Point mutations in a nanobody against a Pseudoalteromonas HPt domain-containing protein

The starting design was a 120-residue nanobody, set against a mostly helical surface of an HPt domain-containing protein from an unclassified Pseudoalteromonas. All structures and binding effects described here were computed, and none was measured.

Target sequence: MSKTTQNTLNTEDETSLSYWITIFGSEQDAISVANVFYDTLNADLSGLVIAAEHKDLNKCEALLHKIKGSIMVVKIDHLRIKIETCEESISNKKQINNSVFTLIQELLMLNRSVKVWLD

Starting nanobody: QVQLQESGGGLVQAGGSLRLSCAASGSIQRIPLRGWYRQAPGKQRELVAAIWRRDDGDYANSVKGRFTISRDNAANTVYLQMNSLKPEDTAVYYCNVLAMDPSDDLFPYWGQGTQVTVSS

Here is the predicted structure of the unmutated complex.
């Protein structure tokens, strides 16, 4: 298996139910993971937005780390990398910047896609 | 849900100014983050400015010093003051709002866009 094949997975594939079925082995298992994933990420994103609003950098880092764990379970590597970039920006620059704004948008759109499967 | 009403676009000469407005209404507990994005023909949508409910705005490098984002939290309205406009600012500008509903769910909302055209 080549690195190119692994690196060419696009975002549309990773936000599809068929991709999650491939990862978890069955539709039933993918939906079960999706239920937990949706609720967990929804709560963590709400917390992250509030922490960022209050400039609570330690809480932002903790929530980004937790969100990264959820993303790693569903194997969405481009989002893991973006989360790590945000973690580094907060750790090194001590500020919330545009990368956090765009990450939040991408994660919300992922959760909206997942919600469609559960309805 | 949340509805967005954008206004303030149009045609302006280079060096001129415009002020965009975006009012949010509907079932809203709070709006922690608002922003303006733009998309020029043939280009990807890009962040122009964003503002937290309790903080100053943050800007794309290309507009720093010329654009100012502000909000009126009581009116659920976000503004973009655009000064010293250049032809390269020509784009459709989209309001973006992250709103928390009474169930504590966070949702992104987008306006339909307003055209800004800067002539030389």
């Amino acid at each position: 298996m080549s690195k190119t094949t692994q690196n060419t997975l696009n975002t549309e594939d990773e936000t599809s139910l068929s991709y999650w079925i491939t990862i978890f082995g069955s539709e039933q298992d993918a939906i079960s993971v999706a239920n937990v994933f949706y609720d967990t990420l929804n709560a963590d994103l709400s917390g992250l937005v509030i922490a960022a609003e209050h400039k609570d950098l330690n809480k932002c880092e903790a929530l980004l780390h937790k969100i990264k764990g959820s993303i790693m379970v569903v194997k969405i590597d481009h989002l893991r990398i973006k989360i790590e970039t945000c973690e580094e920006s907060i750790s090194n620059k001590k500020q919330i910047n545009n990368s956090v704004f765009t990450l939040i948008q991408e994660l919300l759109m992922l959760n909206r896609s997942v919600k469609v499967w559960l309805d | 849900q949340v509805q967005l009403q954008e206004s303030g676009g149009g045609l302006v000469q280079a060096g001129g100014s415009l002020r965009l407005s975006c009012a949010a209404s509907g079932s809203i507990q709070r709006i922690p983050l608002r922003g303006w994005y733009r998309q020029a023909p043939g280009k990807q949508r890009e962040l122009v400015a964003a503002i937290w409910r309790r903080d100053d705005g943050d800007y794309a490098n290309s507009v720093k010093g010329r654009f100012t984002i502000s909000r009126d939290n009581a009116a659920n309205t976000v503004y973009l003051q655009m000064n010293s406009l250049k032809p390269e600012d020509t784009a459709v500008y989209y309001c973006n709002v992250l709103a928390m509903d009474p169930s504590d769910d966070l949702f992104p909302y987008w306006g339909q866009g307003t055209q800004v055209t800067v002539s030389s």

Residues are numbered sequentially along each chain, without an antibody numbering scheme. The nanobody's CDR1 and CDR2 met the target around V49, E53 and F101, while CDR3 reached across N42, S46 and L108 and the framework touched N98 and F101. Each step made one nanobody mutation in the template, meaning the best design up to that point.

The first step was A50L in CDR2, where the alanine rested against target F101. Predicted binding was weaker. Leucine still touched F101 but found no new partner, so there may be little room for extra bulk beside that ring.

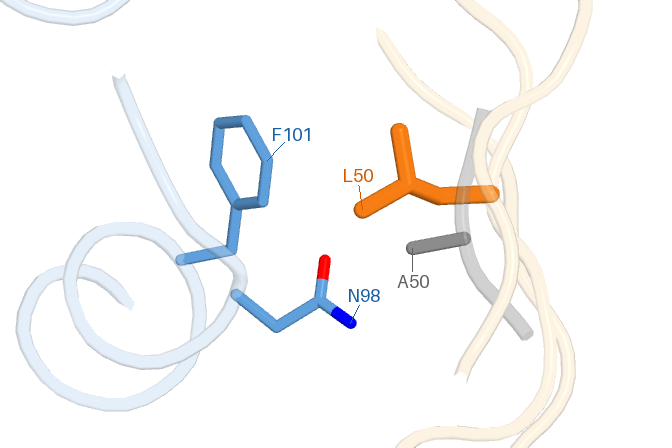
A50L near target N98 and F101, with the old side chain gray, the new one orange and target residues blue. In every panel, a dashed line is a polar contact in that particular model; the text goes by what most predictions agree on, which may be fewer bonds.

M100K replaced a CDR3 methionine that lay on target S46 and I50. It was predicted to be harmful. Lysine only grazed S46, and nanobody D104 lost its backbone hydrogen bond to that residue. New contacts with target Y38 and R112 apparently could not make up for removing a nonpolar cover from I50.

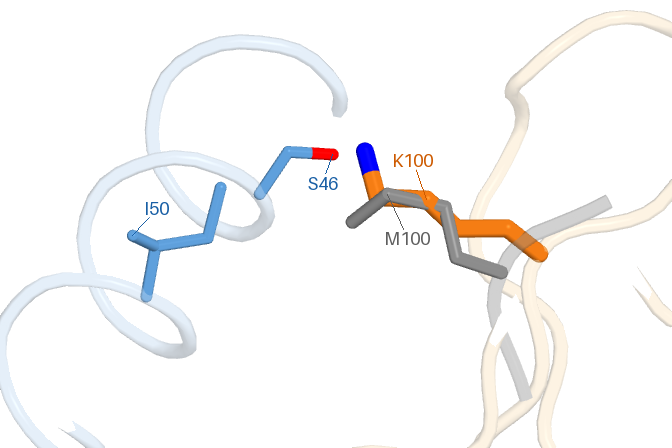
M100K with target S46 and I50.

Next came R53K in CDR2, whose arginine packed against target E53 and formed a salt bridge with it. The prediction hardly moved, and the template stayed as it was. Lysine made only faint contact with E53, suggesting that this particular bridge contributed little.

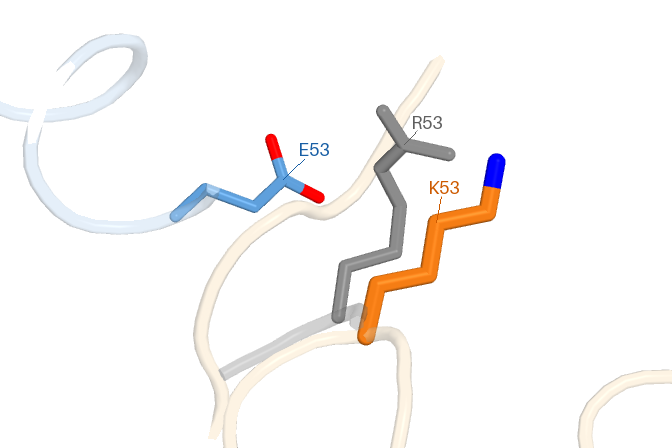
R53K beside target E53.

R30H changed another arginine salt-bridged to target E53, this one in CDR1. It came out ahead in the prediction and became the template. Histidine both hydrogen-bonded to E53 and packed against it. With nanobody R53 and R54 already supplying positive charge there, a compact polar ring may have fitted better than a third arginine.

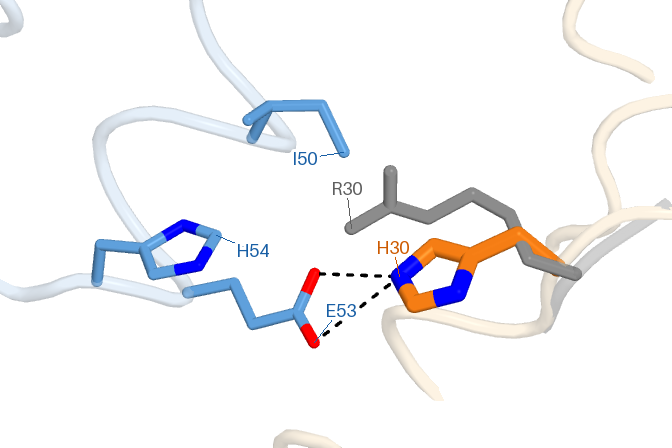
R30H among target I50, E53 and H54.

N96H altered the CDR3 asparagine that hydrogen-bonded to target Q105. This variant fell behind in the prediction. Histidine kept the bond and added packing on Q105, but framework L47 lost touch with target T102. The larger side chain may have nudged the surfaces out of alignment.

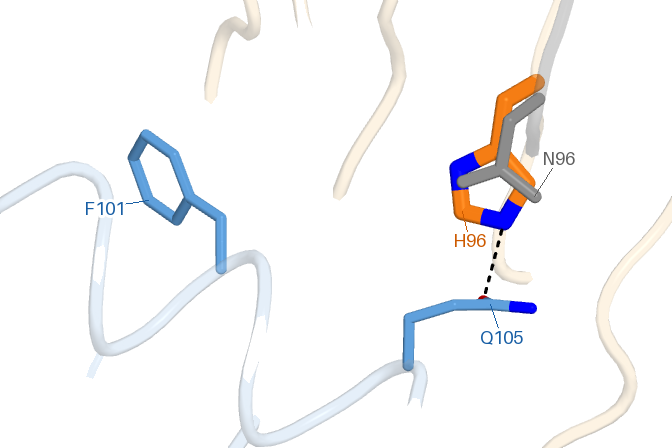
N96H with target F101 and Q105.

Also in CDR3, L98Y put tyrosine in place of a leucine touching target L108. Predicted binding was much weaker. The variant could not be placed reliably on the target, so its contacts are unknown, though a large, rigid ring could plausibly crowd this spot.

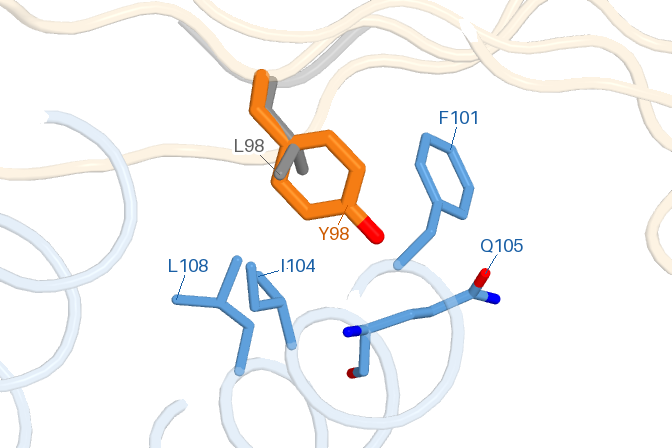
L98Y near target F101, I104, Q105 and L108.

D104S involved a CDR3 aspartate linked to target S46 by a backbone hydrogen bond. It was predicted to be harmless, with no gain to carry forward. Serine scarcely reached S46, so neither that bond nor the negative charge seemed essential.

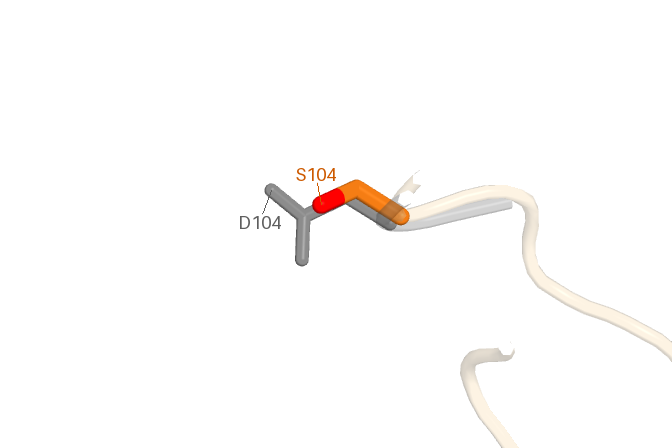
D104S, with no target residue close enough to draw.

N96Q returned to the CDR3 asparagine bonded to target Q105, lengthening it by one carbon. The result was weaker predicted binding. Like histidine, glutamine kept the hydrogen bond while nanobody L47 lost target T102. Both replacements were larger than asparagine, which suggests that the bond was best made by a short side chain.

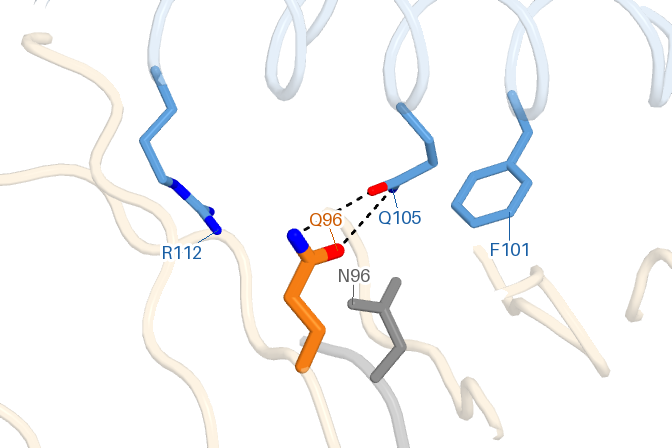
N96Q with target F101, Q105 and R112.

In CDR2, D58E extended an aspartate that hydrogen-bonded to the backbone of target N98. Predicted binding was about the same, and the template was retained. Glutamate gave up that bond and leaned on target F101, perhaps an even trade. The contact between nanobody L47 and target T102 vanished here too, so its loss alone probably did not explain the results at position 96.

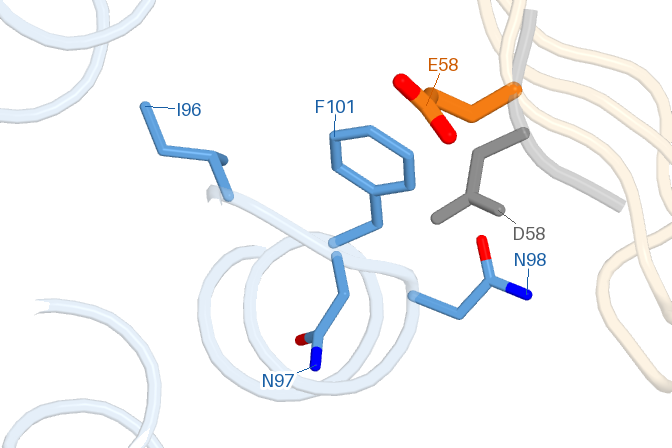
D58E among target I96, N97, N98 and F101.

D58S shortened the same aspartate, the partner of the target's N98 backbone, and removed its charge. It came out level in the prediction and was not adopted. Serine hydrogen-bonded to N98 and touched F101, while nanobody L47 again lost target T102. The position appeared tolerant of polar residues of varied length and charge.

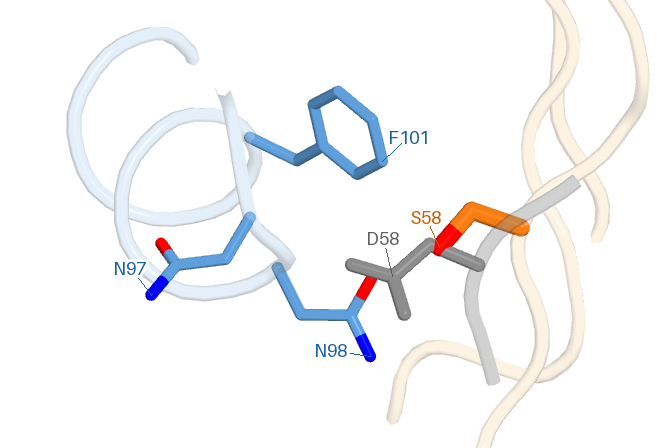
D58S near target N97, N98 and F101.

L106K changed a CDR3 leucine nestled against target L45, V49 and L108. The mutation was predicted to be very harmful. No dependable binding arrangement emerged. The likely reason is that lysine brought a charge into a hydrophobic patch, where it would have to shed water without an acidic partner.

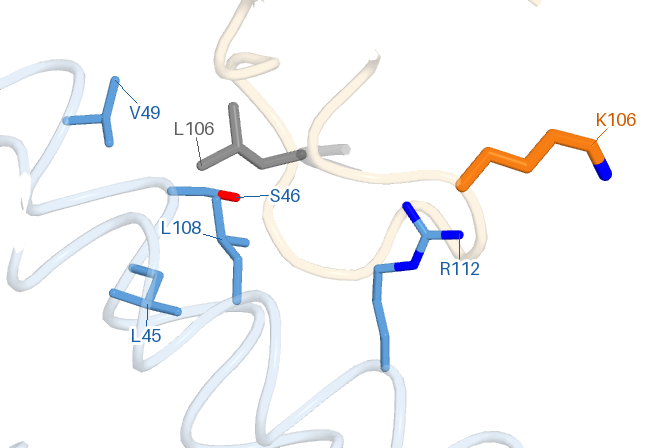
L106K laid onto the template's pose, with target L45, S46, V49, L108 and R112.

G57T added a side chain to a CDR2 glycine that had no lasting contact with the target. Predicted binding was stronger, and this variant became the template. Threonine made no steady contact either, but framework Y37 now packed on and hydrogen-bonded to target Q105, and nanobody D56 touched target K55. Meanwhile nanobody H30 lost its hydrogen bond to target E53, L47 left target T102, and L98 left target L108. The effect looked indirect, perhaps because threonine restricted the loop and shifted how the nanobody sat.

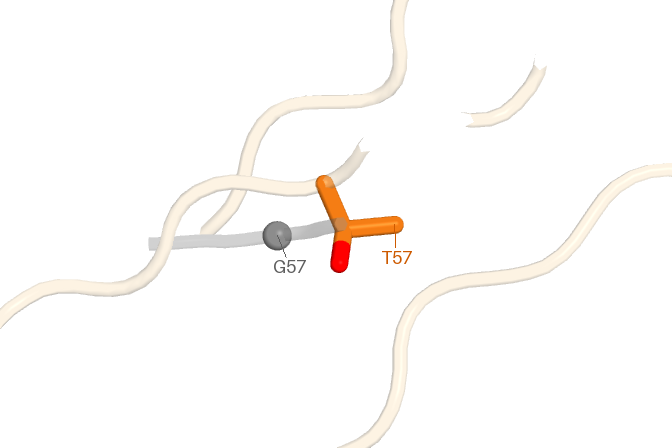
G57T, with no target residue near enough to be shown.

L33I swapped a CDR1 leucine on target F101 for its isomer. The prediction put it behind the template. Isoleucine still touched F101, but nanobody W52 lost that ring and Y37 lost both its interactions with target Q105. Nanobody H30 and L47 recovered their earlier contacts, and D56 formed a salt bridge with target K55. Branching closer to the backbone may have disturbed packing that mattered more than those gains.

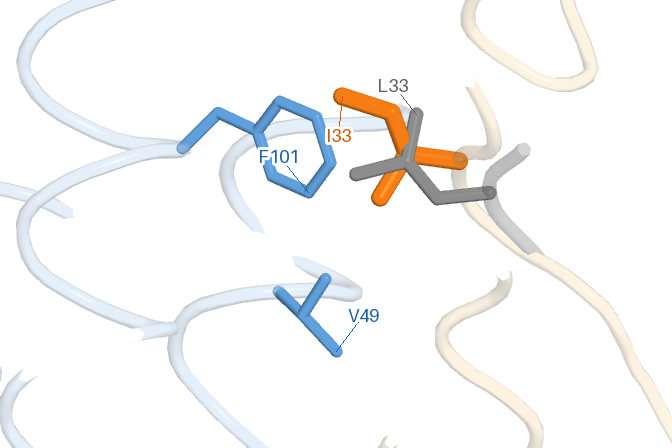
L33I with target V49 and F101.

P108Y replaced the CDR3 proline that rested on target L108. It came out far behind in the prediction. With no trustworthy model of the complex, the cause is uncertain, but tyrosine both adds bulk and removes proline's constraint on the backbone.

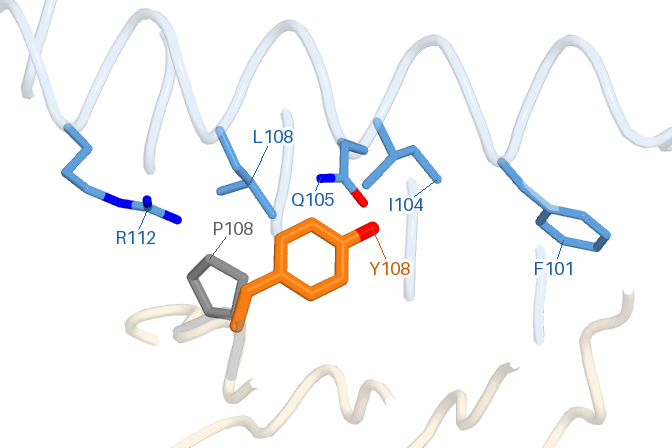
P108Y near target F101, I104, Q105, L108 and R112.

In CDR1, P32N exchanged a proline lying against target V49 for asparagine. This was predicted to be harmful. Asparagine still touched V49, and nanobody L106 gained a backbone hydrogen bond to target N42. However, nanobody R54 lost its hydrogen bond to target H54, and D56 parted from target K55. A rigid, nonpolar ring probably suited the valine better and helped position the neighboring loop.

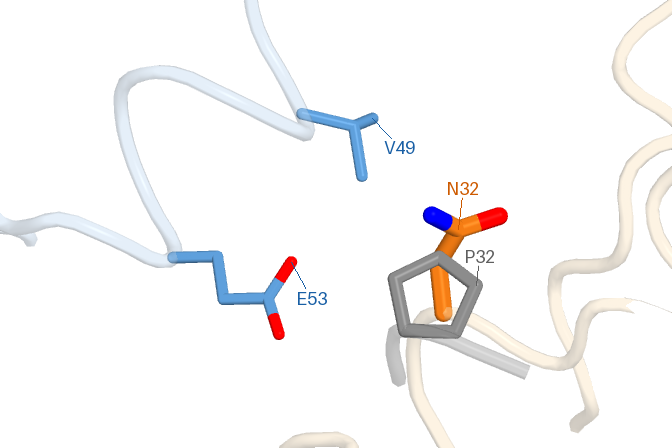
P32N beside target V49 and E53.

P108L tried an aliphatic side chain in place of the CDR3 proline on target L108. Predicted binding was far weaker. As with tyrosine, no convincing placement was found. Hydrophobicity alone therefore seemed insufficient, and the position probably depended on proline's small size or the shape it gave the loop.

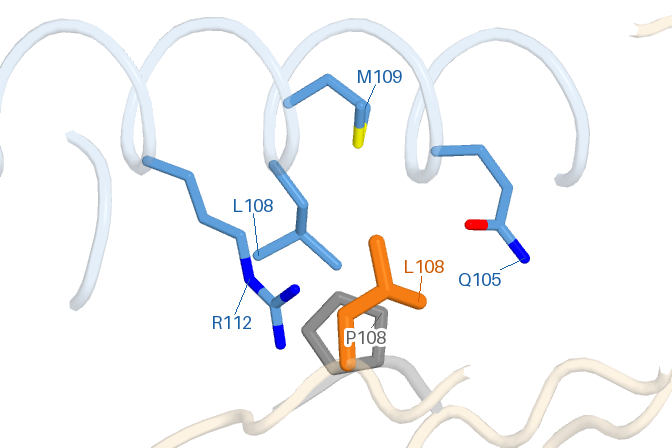
Nanobody P108L near target Q105, L108, M109 and R112.

Y59L changed a CDR2 tyrosine joined to target N98 by a backbone hydrogen bond. Here the predicted binding weakened. Leucine preserved the bond, so the contacts do not explain the result.

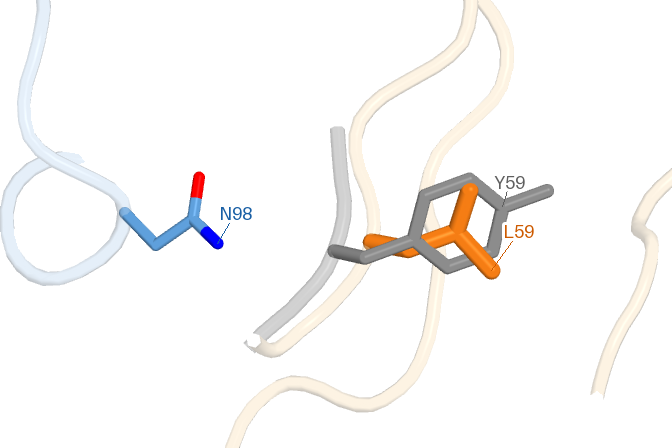
Y59L with target N98.

D105N removed the charge from a CDR3 aspartate that hydrogen-bonded to target N42. It was predicted to be helpful and was carried into the template. Asparagine kept the bond, and nanobody M100 extended its packing to target V49. A neutral amide can pair with another amide while costing less to pull out of water, which may account for the gain.

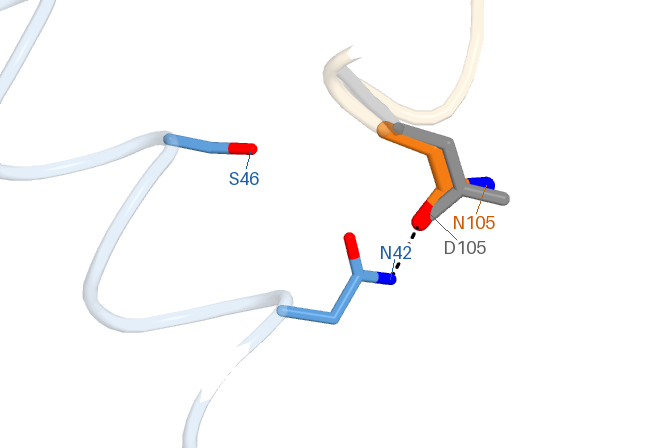
D105N near target N42 and S46.

W52F reduced the CDR2 tryptophan spanning target A52, E53 and F101 to a single ring. The mutation was predicted to be severely harmful. The complex could no longer be modelled with confidence, possibly because phenylalanine was too small to bridge those residues.

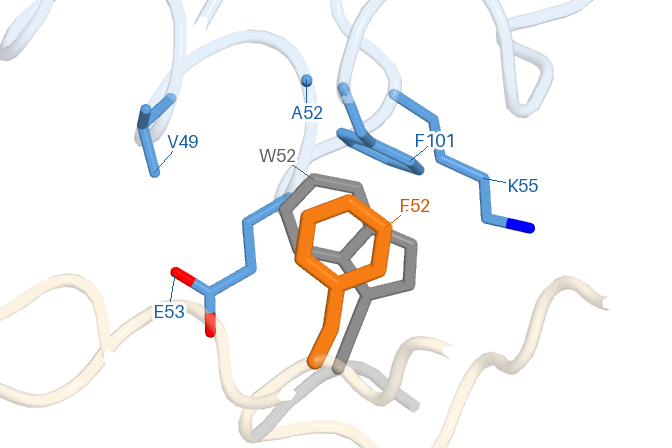
W52F among target V49, A52, E53, K55 and F101.

The best design overall combined R30H, G57T and D105N. It came out far ahead of the starting nanobody in the prediction, and its interface was modelled with confidence.

Final nanobody: QVQLQESGGGLVQAGGSLRLSCAASGSIQHIPLRGWYRQAPGKQRELVAAIWRRDDTDYANSVKGRFTISRDNAANTVYLQMNSLKPEDTAVYYCNVLAMDPSDNLFPYWGQGTQVTVSS

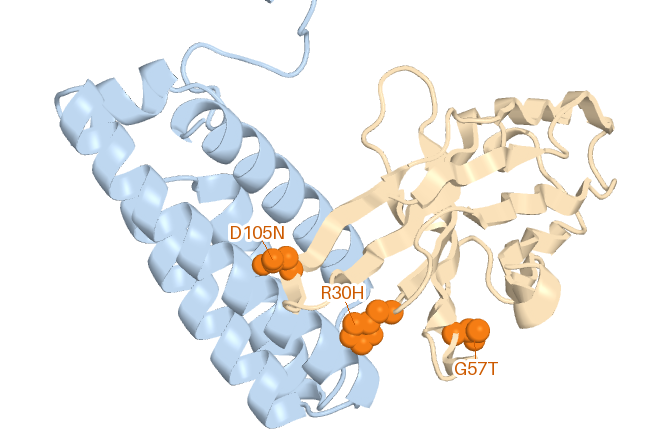
The final complex, with the target pale blue, the nanobody pale orange and the side chains that differ from the start as orange spheres.

For this target, the predictions favored closely fitted nonpolar contacts in two areas. Target L45, V49, I50 and L108 were covered by nanobody L106, M100, P32 and P108, where the lysines and proline replacements tried all fared worse. Around target F101, the preferred residues were tryptophan at nanobody position 52, leucine at 33 and a small alanine at 50, with framework Y37 and L47 alongside. Leucine was also strongly preferred to tyrosine at 98, and tyrosine to leucine at 59, although the reasons were less clear.

At the polar sites, the predictions favored short, neutral amides, with nanobody N96 facing target Q105 and N105 facing target N42. Histidine was preferred to arginine at 30, though its bond to target E53 did not persist, and threonine at 57 helped without steady contact of its own. Nanobody positions 53, 58 and 104 tolerated the polar substitutions tried. The main things the predictions advised against were charge on the hydrophobic patch, added bulk at positions 50, 96, 98 and 108, and a smaller ring at 52.